Scientist: The target is a KaiC-like domain-containing protein from Thermofilum, possibly just one domain of it.

Target sequence: MSDLVDLLRGGFALEVSGRTGTGRRVYVFSLLSKLVKEGSNTVYMDYASTFWRASKLSRKESFLDKVVFTMPTAVDDAFQLLAGKHDFVVLDSIPRFFMRFGKTYREKWGIVASLLALGLRFAREGGGLIAINYASRGRSFGENIFASYFTHRVTLEEDSEGVRAKLIYPFEEELTYVRF

Starting minibinder: MEIILLSDENPLLTYSEKFEKLKKYFPDAKSLEDIFDIVEAQGKKGQFVMKREGGKLKLYFVIKKA

In silico complex, binder last:
């Protein structure tokens, strides 16, 4: 059983997926608390009103001061956050971003794919993208289009023993699940 | 209403900078969490919104019905 932070060396484009109630955002905050250092520059693109809950979920107020929560209202401004000189960018979430932009479903798919392509480039330049997604029955939202843009894919699954984190790409491995 | 301009030059304000900009509109608040509690008590929800206007990228705090 591995800690995901040890697997995220250098740049990465990480998908964190799961059903409602599996604690995807808690898992992401736990991950960020390990990744974000003094002097780190992290932007959290909040399309799910997560900041409201973040202040009540985190006991480390200094951690929240290291993460900039914002919601770009234009696609190009969201794209520029991945072109900027940030250490980490969080997209919360793929379905919320999908629903917000584009006039047609074809455009919506293209816009998200374009953002994730920029995210993969960001990763190859040393940045860390964390994208939150919905998943059900072993499949994440839009995975037949989006999966190729991630260097790492993690899913949170509920079973009779609780919620577990599992790496599903680039290989399969059980992960530690740490709450903060 | 309920749109407050926080910055017309830097849309990437920190937690502390956001509070400094907002506390004049919420004089009894001691933190962003207090501000969110006040807004929630009114049946509303707040959000930090980045919007481009007139070539400037601005940060707003937007308060809307929950």
């Amino acid at each position: 059983m591995s800690d995901l932070v040890d697997l995220l060396r250098g740049g990465f484009a990480l998908e964190v997926s799961g059903r409602t109630g599996t604690g995807r955002r808690v898992y992401v905050f736990s991950l960020l608390s390990k990744l974000v250092k003094e002097g780190s520059n992290t932007v959290y693109m909040d399309y799910a009103s997560t900041f409201w809950r973040a202040s009540k979920l985190s006991r480390k107020e200094s951690f929240l001061d290291k993460v900039v929560f914002t919601m770009p209202t234009a696609v190009d401004d969201a794209f520029q956050l991945l072109a900027g000189k940030h250490d980490f960018v969080v997209l919360d979430s793929i379905p919320r971003f999908f629903m917000r932009f584009g006039k047609t479903y074809r455009e919506k798919w293209g816009i998200v794919a374009s953002l994730l392509a920029l995210g993969l480039r960001f990763a190859r330049e040393g940045g860390g993208l964390i994208a939150i997604n919905y998943a059900s029955r072993g499949r994440s939202f839009g995975e037949n289009i989006f999966a190729s843009y991630f260097t790492h894919r993690v899913t949170l699954e509920e079973d009779s023993e609780g919620v577990r984190a599992k790496l599903i790409y680039p290989f399969e491995e059980e992960l530690t699940y740490v709450r903060f | 209403m309920e749109i407050i301009l926080l910055s017309d030059e830097n849309p990437l304000l920190t937690y502390s900078e956001k509070f400094e900009k907002l506390k004049k509109y919420f004089p009894d608040a001691k933190s962003l969490e207090d501000i969110f509690d006040i807004v929630e008590a009114q049946g509303k929800k707040g959000q930090f919104v980045m919007k481009r206007e007139g070539g400037k990228l601005k940060l707003y705090f937007v308060i809307k019905k929950a």

Colleague: All structures and outcomes here are computed predictions, not measurements.

Scientist: In the binder's second strand, Met50 rests against target Thr70, Pro72 and Leu81, and its backbone hydrogen-bonds to Met71 and Thr73. Before I order M50Y, does it hurt binding?

Colleague: Yes, predicted binding suffers badly. No reliable bound arrangement emerges. A rigid aromatic ring probably cannot fit where flexible methionine does, so we keep the starting design.

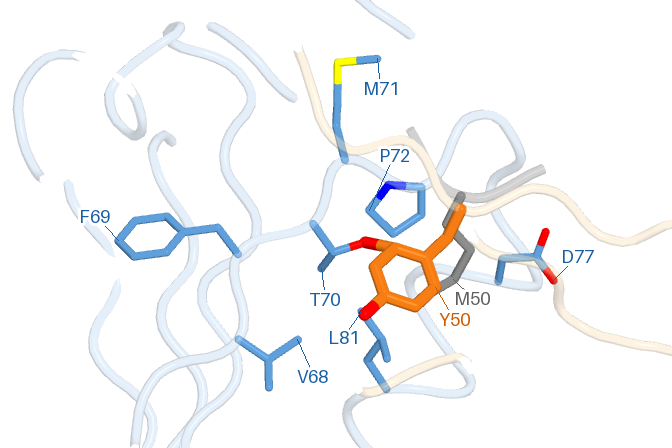
M50Y near target Thr70, Pro72 and Leu81, with the old side chain gray, the new one orange and target residues blue. In every panel, a dashed line is a polar contact in that particular model; a bond that most other predictions lack is treated as absent in the text.

Scientist: Glu33, in the binder's second helix, leans on target Ser55. What's the verdict on E33D?

Colleague: Favorable: stronger predicted binding. Asp33 keeps that contact and adds a hydrogen bond to Ser55, perhaps because the shorter chain positions its carboxylate better. Binder Lys18 also gains contact with target Phe51, and binder Lys45 bonds to target Ser49. This variant becomes the current lead.

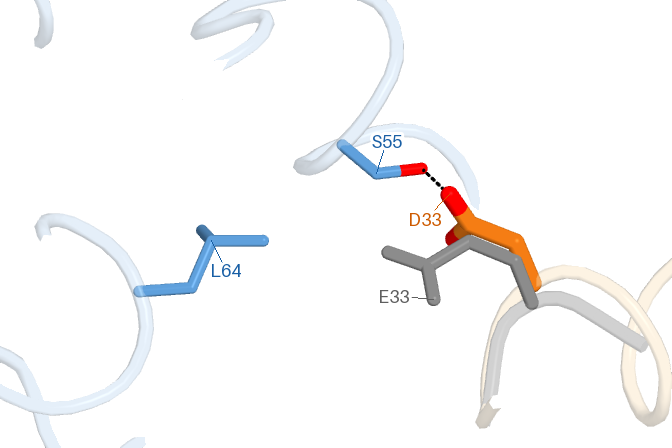
E33D with target Ser55 and Leu64.

Scientist: Besides that bond, Lys45 in the second strand lies against target Trp52. Describe the consequence of K45R.

Colleague: None, to judge by the prediction. Arginine loses the Ser49 bond but still covers Trp52, suggesting the bond is dispensable. We keep lysine.

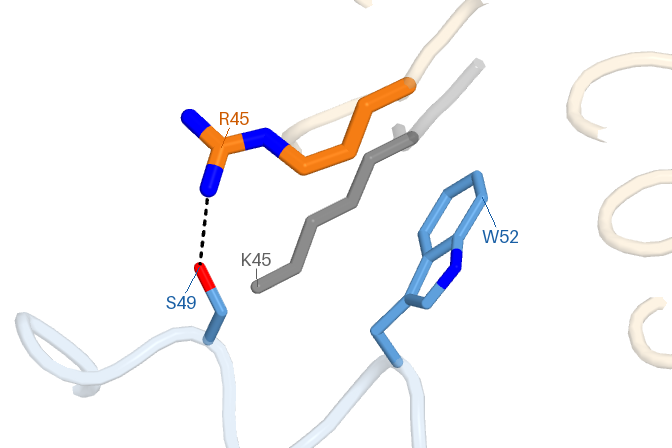
K45R with target Ser49 and Trp52.

Scientist: In the binder's first helix, Tyr15 touches target Phe51, Leu64 and Asp65, and both it and Ser16 hydrogen-bond to Asp65. Binder Glu40, in the second helix, touches target Trp52. Does combining Y15H, S16E and E40V hurt?

Colleague: Yes, modelled binding weakens. His15 touches only Asp65, Glu16 has no lasting contact, and Val40 stays on Trp52. Binder Leu12 gains target Leu81, but the recent Lys18 and Lys45 contacts vanish. The first helix's looser hold may be responsible, though no swap can be singled out. None is kept.

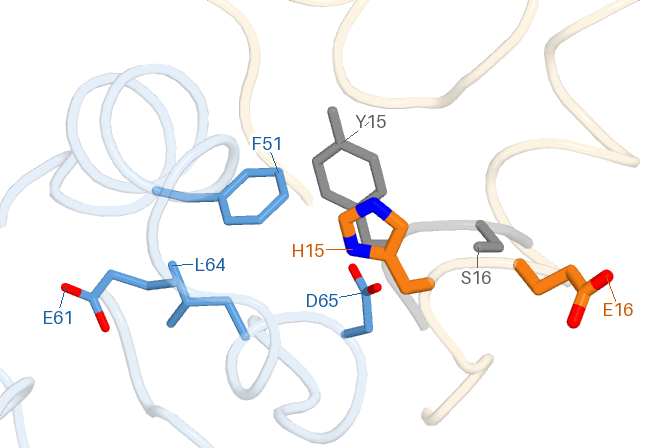
Y15H and S16E with target Phe51, Glu61, Leu64 and Asp65.

Scientist: Binder loop residue Leu13 grazes target Val68. In the second helix, Phe36 sits against target Phe51 and Trp52, and Glu40 against Trp52. What's the verdict on L13I, F36Y and E40D together?

Colleague: Unfavorable: much weaker predicted binding. Ile13 remains peripheral, Tyr36 loses Phe51, and Asp40 lets go of Trp52. The same Lys18 and Lys45 contacts disappear. Poorer coverage of the target's aromatic pair is a plausible cause, but the swaps are confounded. We drop all three.

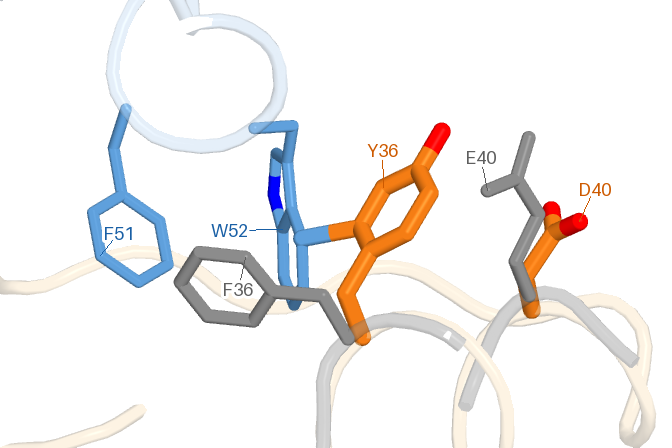
F36Y and E40D with target Phe51 and Trp52.

Scientist: Phe48, in the binder's second strand, touches target Phe51 and pairs its backbone with Met71. A verdict on F48P?

Colleague: Improvement, as modelled. Pro48 retains both interactions and adds target Phe69, although Lys45 loses its Ser49 bond. Proline often disrupts strands because it lacks an amide hydrogen, but its carbonyl can still accept a bond, and its compact ring may suit this spot. The current lead now carries E33D and F48P.

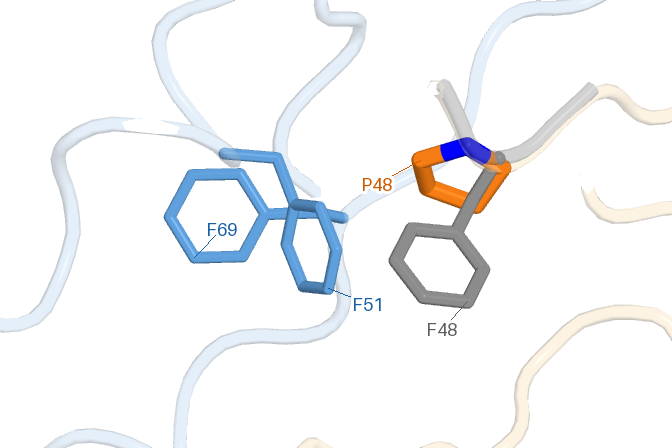
F48P with target Phe51 and Phe69.

Scientist: Pro11, in a binder loop, only brushes target Thr70. Would P11A cost us binding?

Colleague: No, it is predicted to be essentially neutral. Alanine is just as remote, so there is probably little to gain or lose. Proline stays.

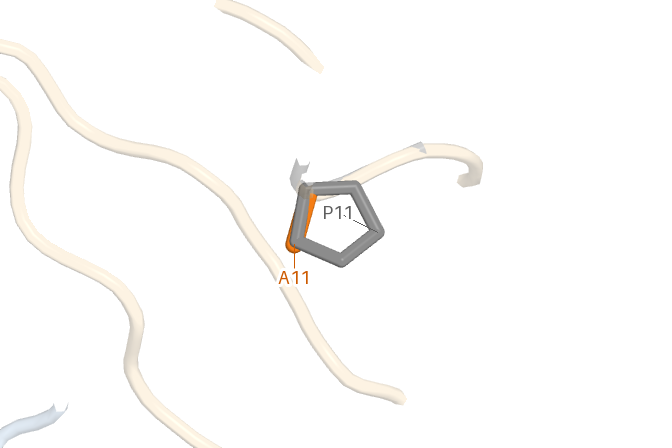
P11A, with no target residue close enough to draw.

Scientist: In the current lead, Glu40 both touches and hydrogen-bonds to target Trp52. Your verdict on E40R?

Colleague: Indifferent: no real computed change. Arginine gives up the bond but still lies against the ring, so contact seems to matter more than charge here. We keep glutamate.

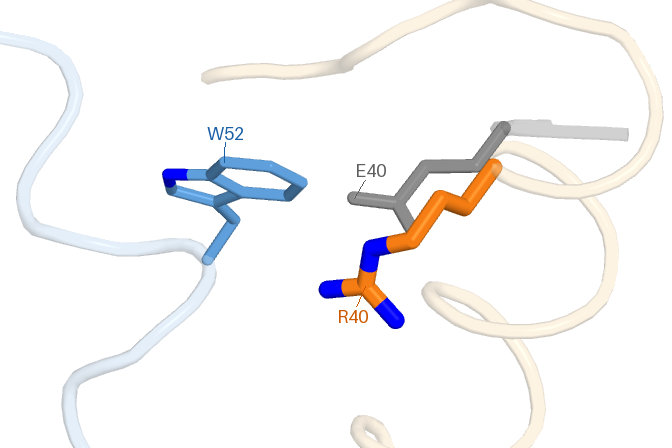
E40R with target Trp52.

Scientist: Back to binder Leu13, at the fringe of target Val68. L13Y alone?

Colleague: Decline, according to the prediction. Tyrosine hardly reaches Val68 either, so the contacts don't explain it. Leucine stays.

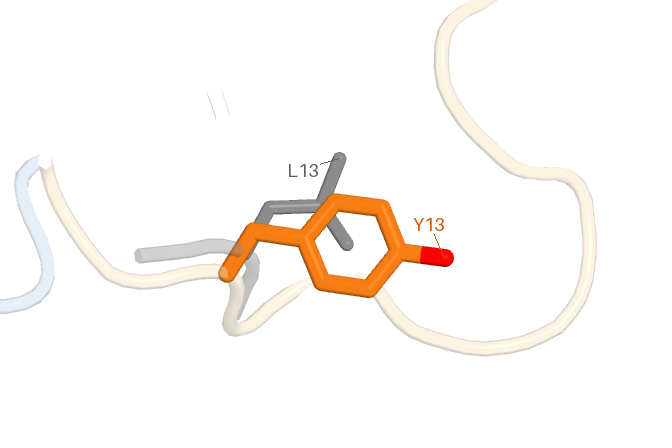
L13Y, with no target residue near enough to show.

Scientist: Arg52, in the binder's second strand, lies along target Asp77, forms a salt bridge with it and hydrogen-bonds to Gln80. Before R52Y goes on the order sheet, does it hurt?

Colleague: Yes, predicted binding drops sharply. Tyrosine scarcely reaches Asp77, and both polar links are gone. An uncharged ring probably cannot replace a long, positive side chain beside this acid. We keep arginine.

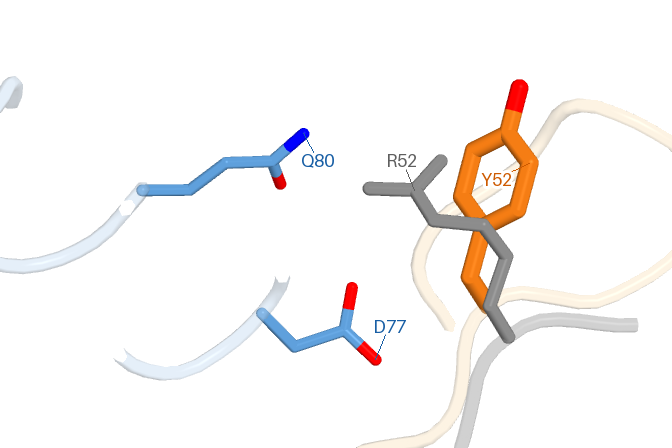
R52Y with target Asp77 and Gln80.

Scientist: Lys18, in the binder's first helix, touches target Phe51 and hydrogen-bonds to the backbone of Phe69. What's the verdict on K18R?

Colleague: Unfavorable: far weaker modelled binding. Arginine makes the same contacts, so they offer no explanation. Its broad guanidinium group may fit less well than lysine's small tip. Lysine stays.

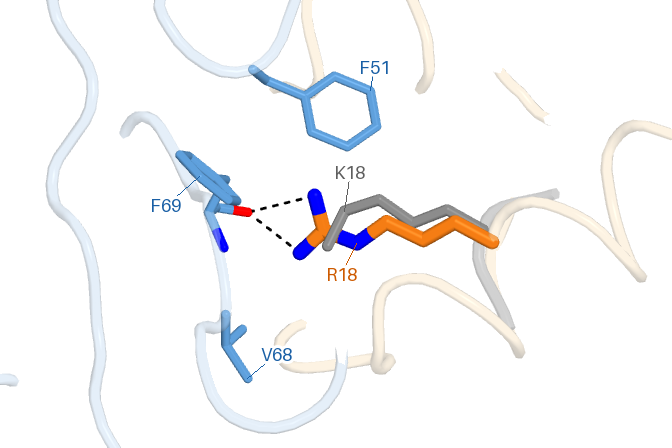
K18R with target Phe51, Val68 and Phe69.

Scientist: Binder Tyr15 still touches target Phe51, Leu64 and Asp65. In the second strand, Gly46 skims target Trp52, while Gln47 touches Met71 and bonds to the backbone of target Asp46. A verdict on Y15R, G46A and Q47L together?

Colleague: Improvement, in the prediction. Arg15 leaves Phe51 but forms a salt bridge with target Glu61, keeping Leu64 and the backbone bond to Asp65. Ala46 lightly brushes Phe51 and Trp52, and Leu47 trades glutamine's contacts for target Ser49. Binder Leu12 also gains target Val43, Thr70 and Leu81. Charge pairing and extra packing may both help, but the credit cannot be divided. All three join the current lead.

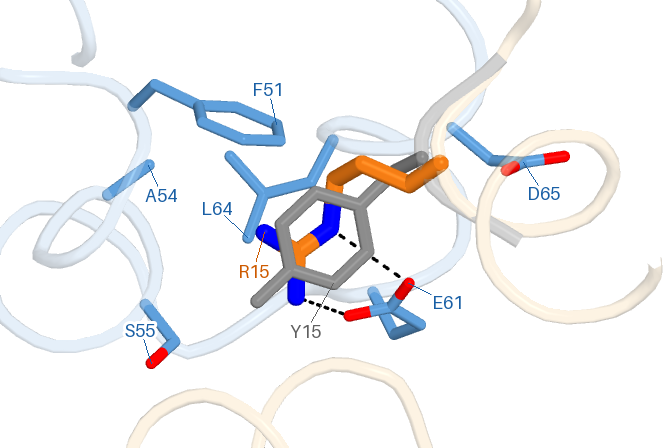
Y15R with target Phe51, Glu61, Leu64 and Asp65.

Scientist: Binder Ser16 hydrogen-bonds to target Asp65 through both backbone and side chain. Does S16E hurt on its own?

Colleague: No, the computed effect is about neutral. Glu16 puts like charges close together, yet touches Asp65 and bonds to its backbone, as does Arg15. Binder Thr14 gains target Lys66, while the Glu61 salt bridge and Leu12's contacts with Val43 and Thr70 lapse. Gains and losses may cancel. We keep serine.

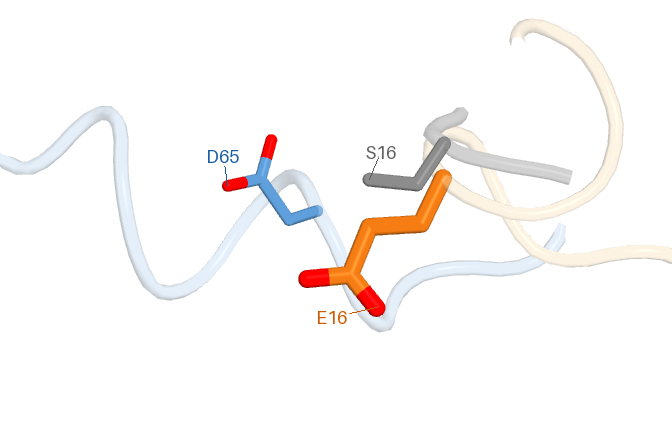
S16E with target Asp65.

Scientist: Binder Pro48 now nestles against target Phe51, Phe69 and Thr70 and pairs with the Met71 backbone. The verdict on P48I?

Colleague: Unfavorable: much weaker predicted binding, with no trustworthy placement on the target. Since phenylalanine was tolerated, size alone is an unlikely cause. Isoleucine's branching next to the backbone may fit poorly. Proline stays.

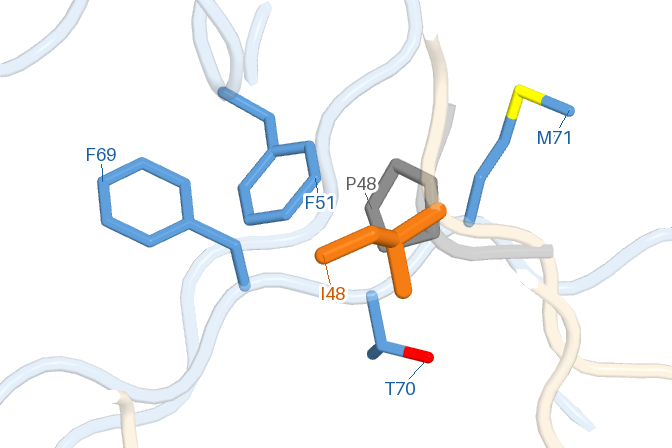
P48I laid onto the earlier design's pose, with target Phe51, Phe69, Thr70 and Met71.

Scientist: Binder Ser16 holds target Asp65, while in the second helix Leu32 touches target Phe51 and Phe36 touches Phe51 and Trp52. A verdict on S16R, L32I and F36W combined?

Colleague: Decline, and a steep one as modelled. Arg16 replaces serine's hydrogen bonds with a salt bridge to Asp65, and Ile32 and Trp36 keep the same partners. However, Arg15 loses Glu61, and Leu12 loses Val43 and Thr70. The altered shapes may shift the binder, though no single swap can be blamed. We keep none.

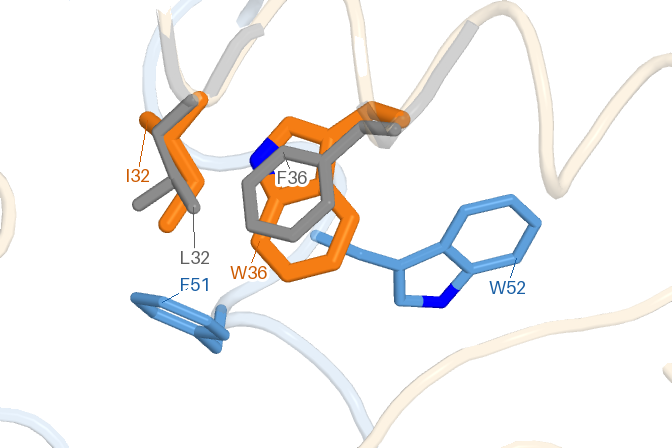
F36W and L32I with target Phe51 and Trp52.

Scientist: Leu59, in the binder's third strand, makes only glancing contact with target Thr70. Before I order L59Q, does it hurt?

Colleague: No, predicted binding is essentially unchanged. Glutamine hydrogen-bonds to Thr70, but Leu12 loses that residue, and Arg15 loses its links to Glu61 and Asp65. The new bond may merely offset those losses. Leucine stays.

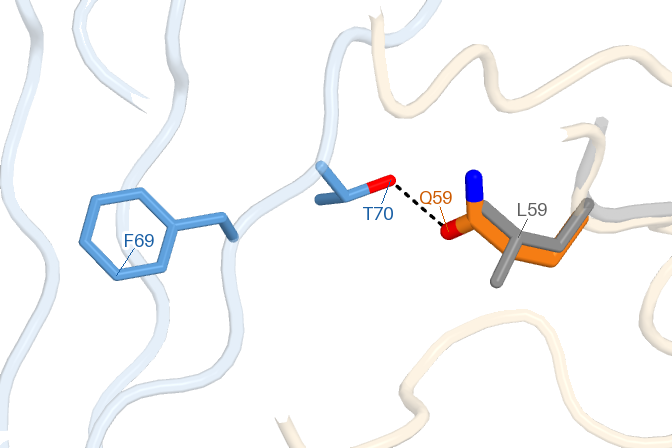
L59Q with target Phe69 and Thr70.

Scientist: In the current lead, Lys45 again bonds to target Ser49 and rests on Trp52. What's the verdict on K45Q?

Colleague: Indifferent: no real predicted change. Glutamine preserves both contacts, suggesting that positive charge is unnecessary here. We keep lysine.

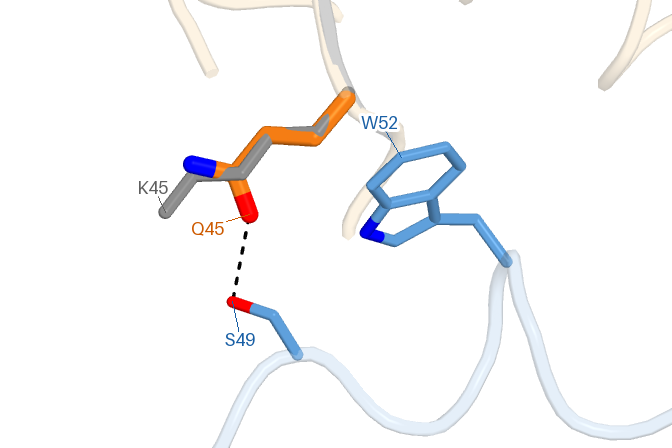
K45Q with target Ser49 and Trp52.

Scientist: Which design is best overall?

Colleague: The one carrying Y15R, E33D, G46A, Q47L and F48P. It is predicted to bind far better than the start, with a confidently modelled interface.

Final sequence: MEIILLSDENPLLTRSEKFEKLKKYFPDAKSLDDIFDIVEAQGKKALPVMKREGGKLKLYFVIKKA

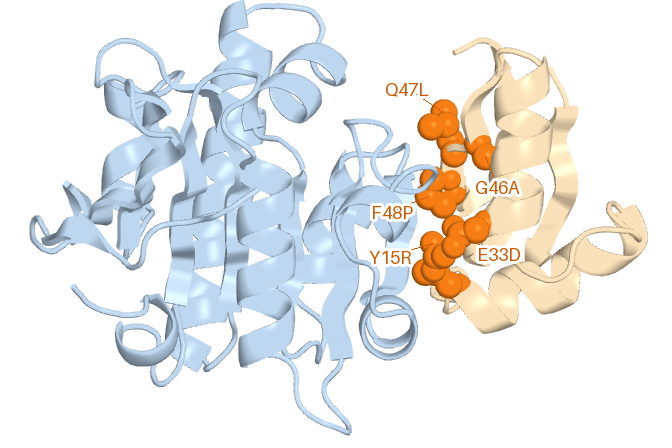
The final complex, with the target pale blue, the binder pale orange and side chains that differ from the start as orange spheres.

Scientist: So what does this target want from a binder?

Colleague: The predictions favor a strand whose backbone pairs with target Met71 and Thr73, with compact proline at binder position 48 and flexible methionine at 50. They favor nonpolar cover for target Phe51 and Trp52, centered on binder Phe36 and Leu32, while binder Leu12 fills the patch around target Val68 and Leu81.

Around that core, they favor binder Arg52 against target Asp77, Lys18 at the target Phe69 backbone, and short Asp33 at target Ser55. Binder Arg15 suits target Glu61, though it was only tested alongside other swaps. Binder positions 11, 16, 40, 45 and 59 each tolerate at least one alternative.

They argue against tyrosine at binder positions 13, 50 and 52, isoleucine at 48 and arginine at 18. Larger rings at 36 also look risky, although that evidence comes only from combined swaps.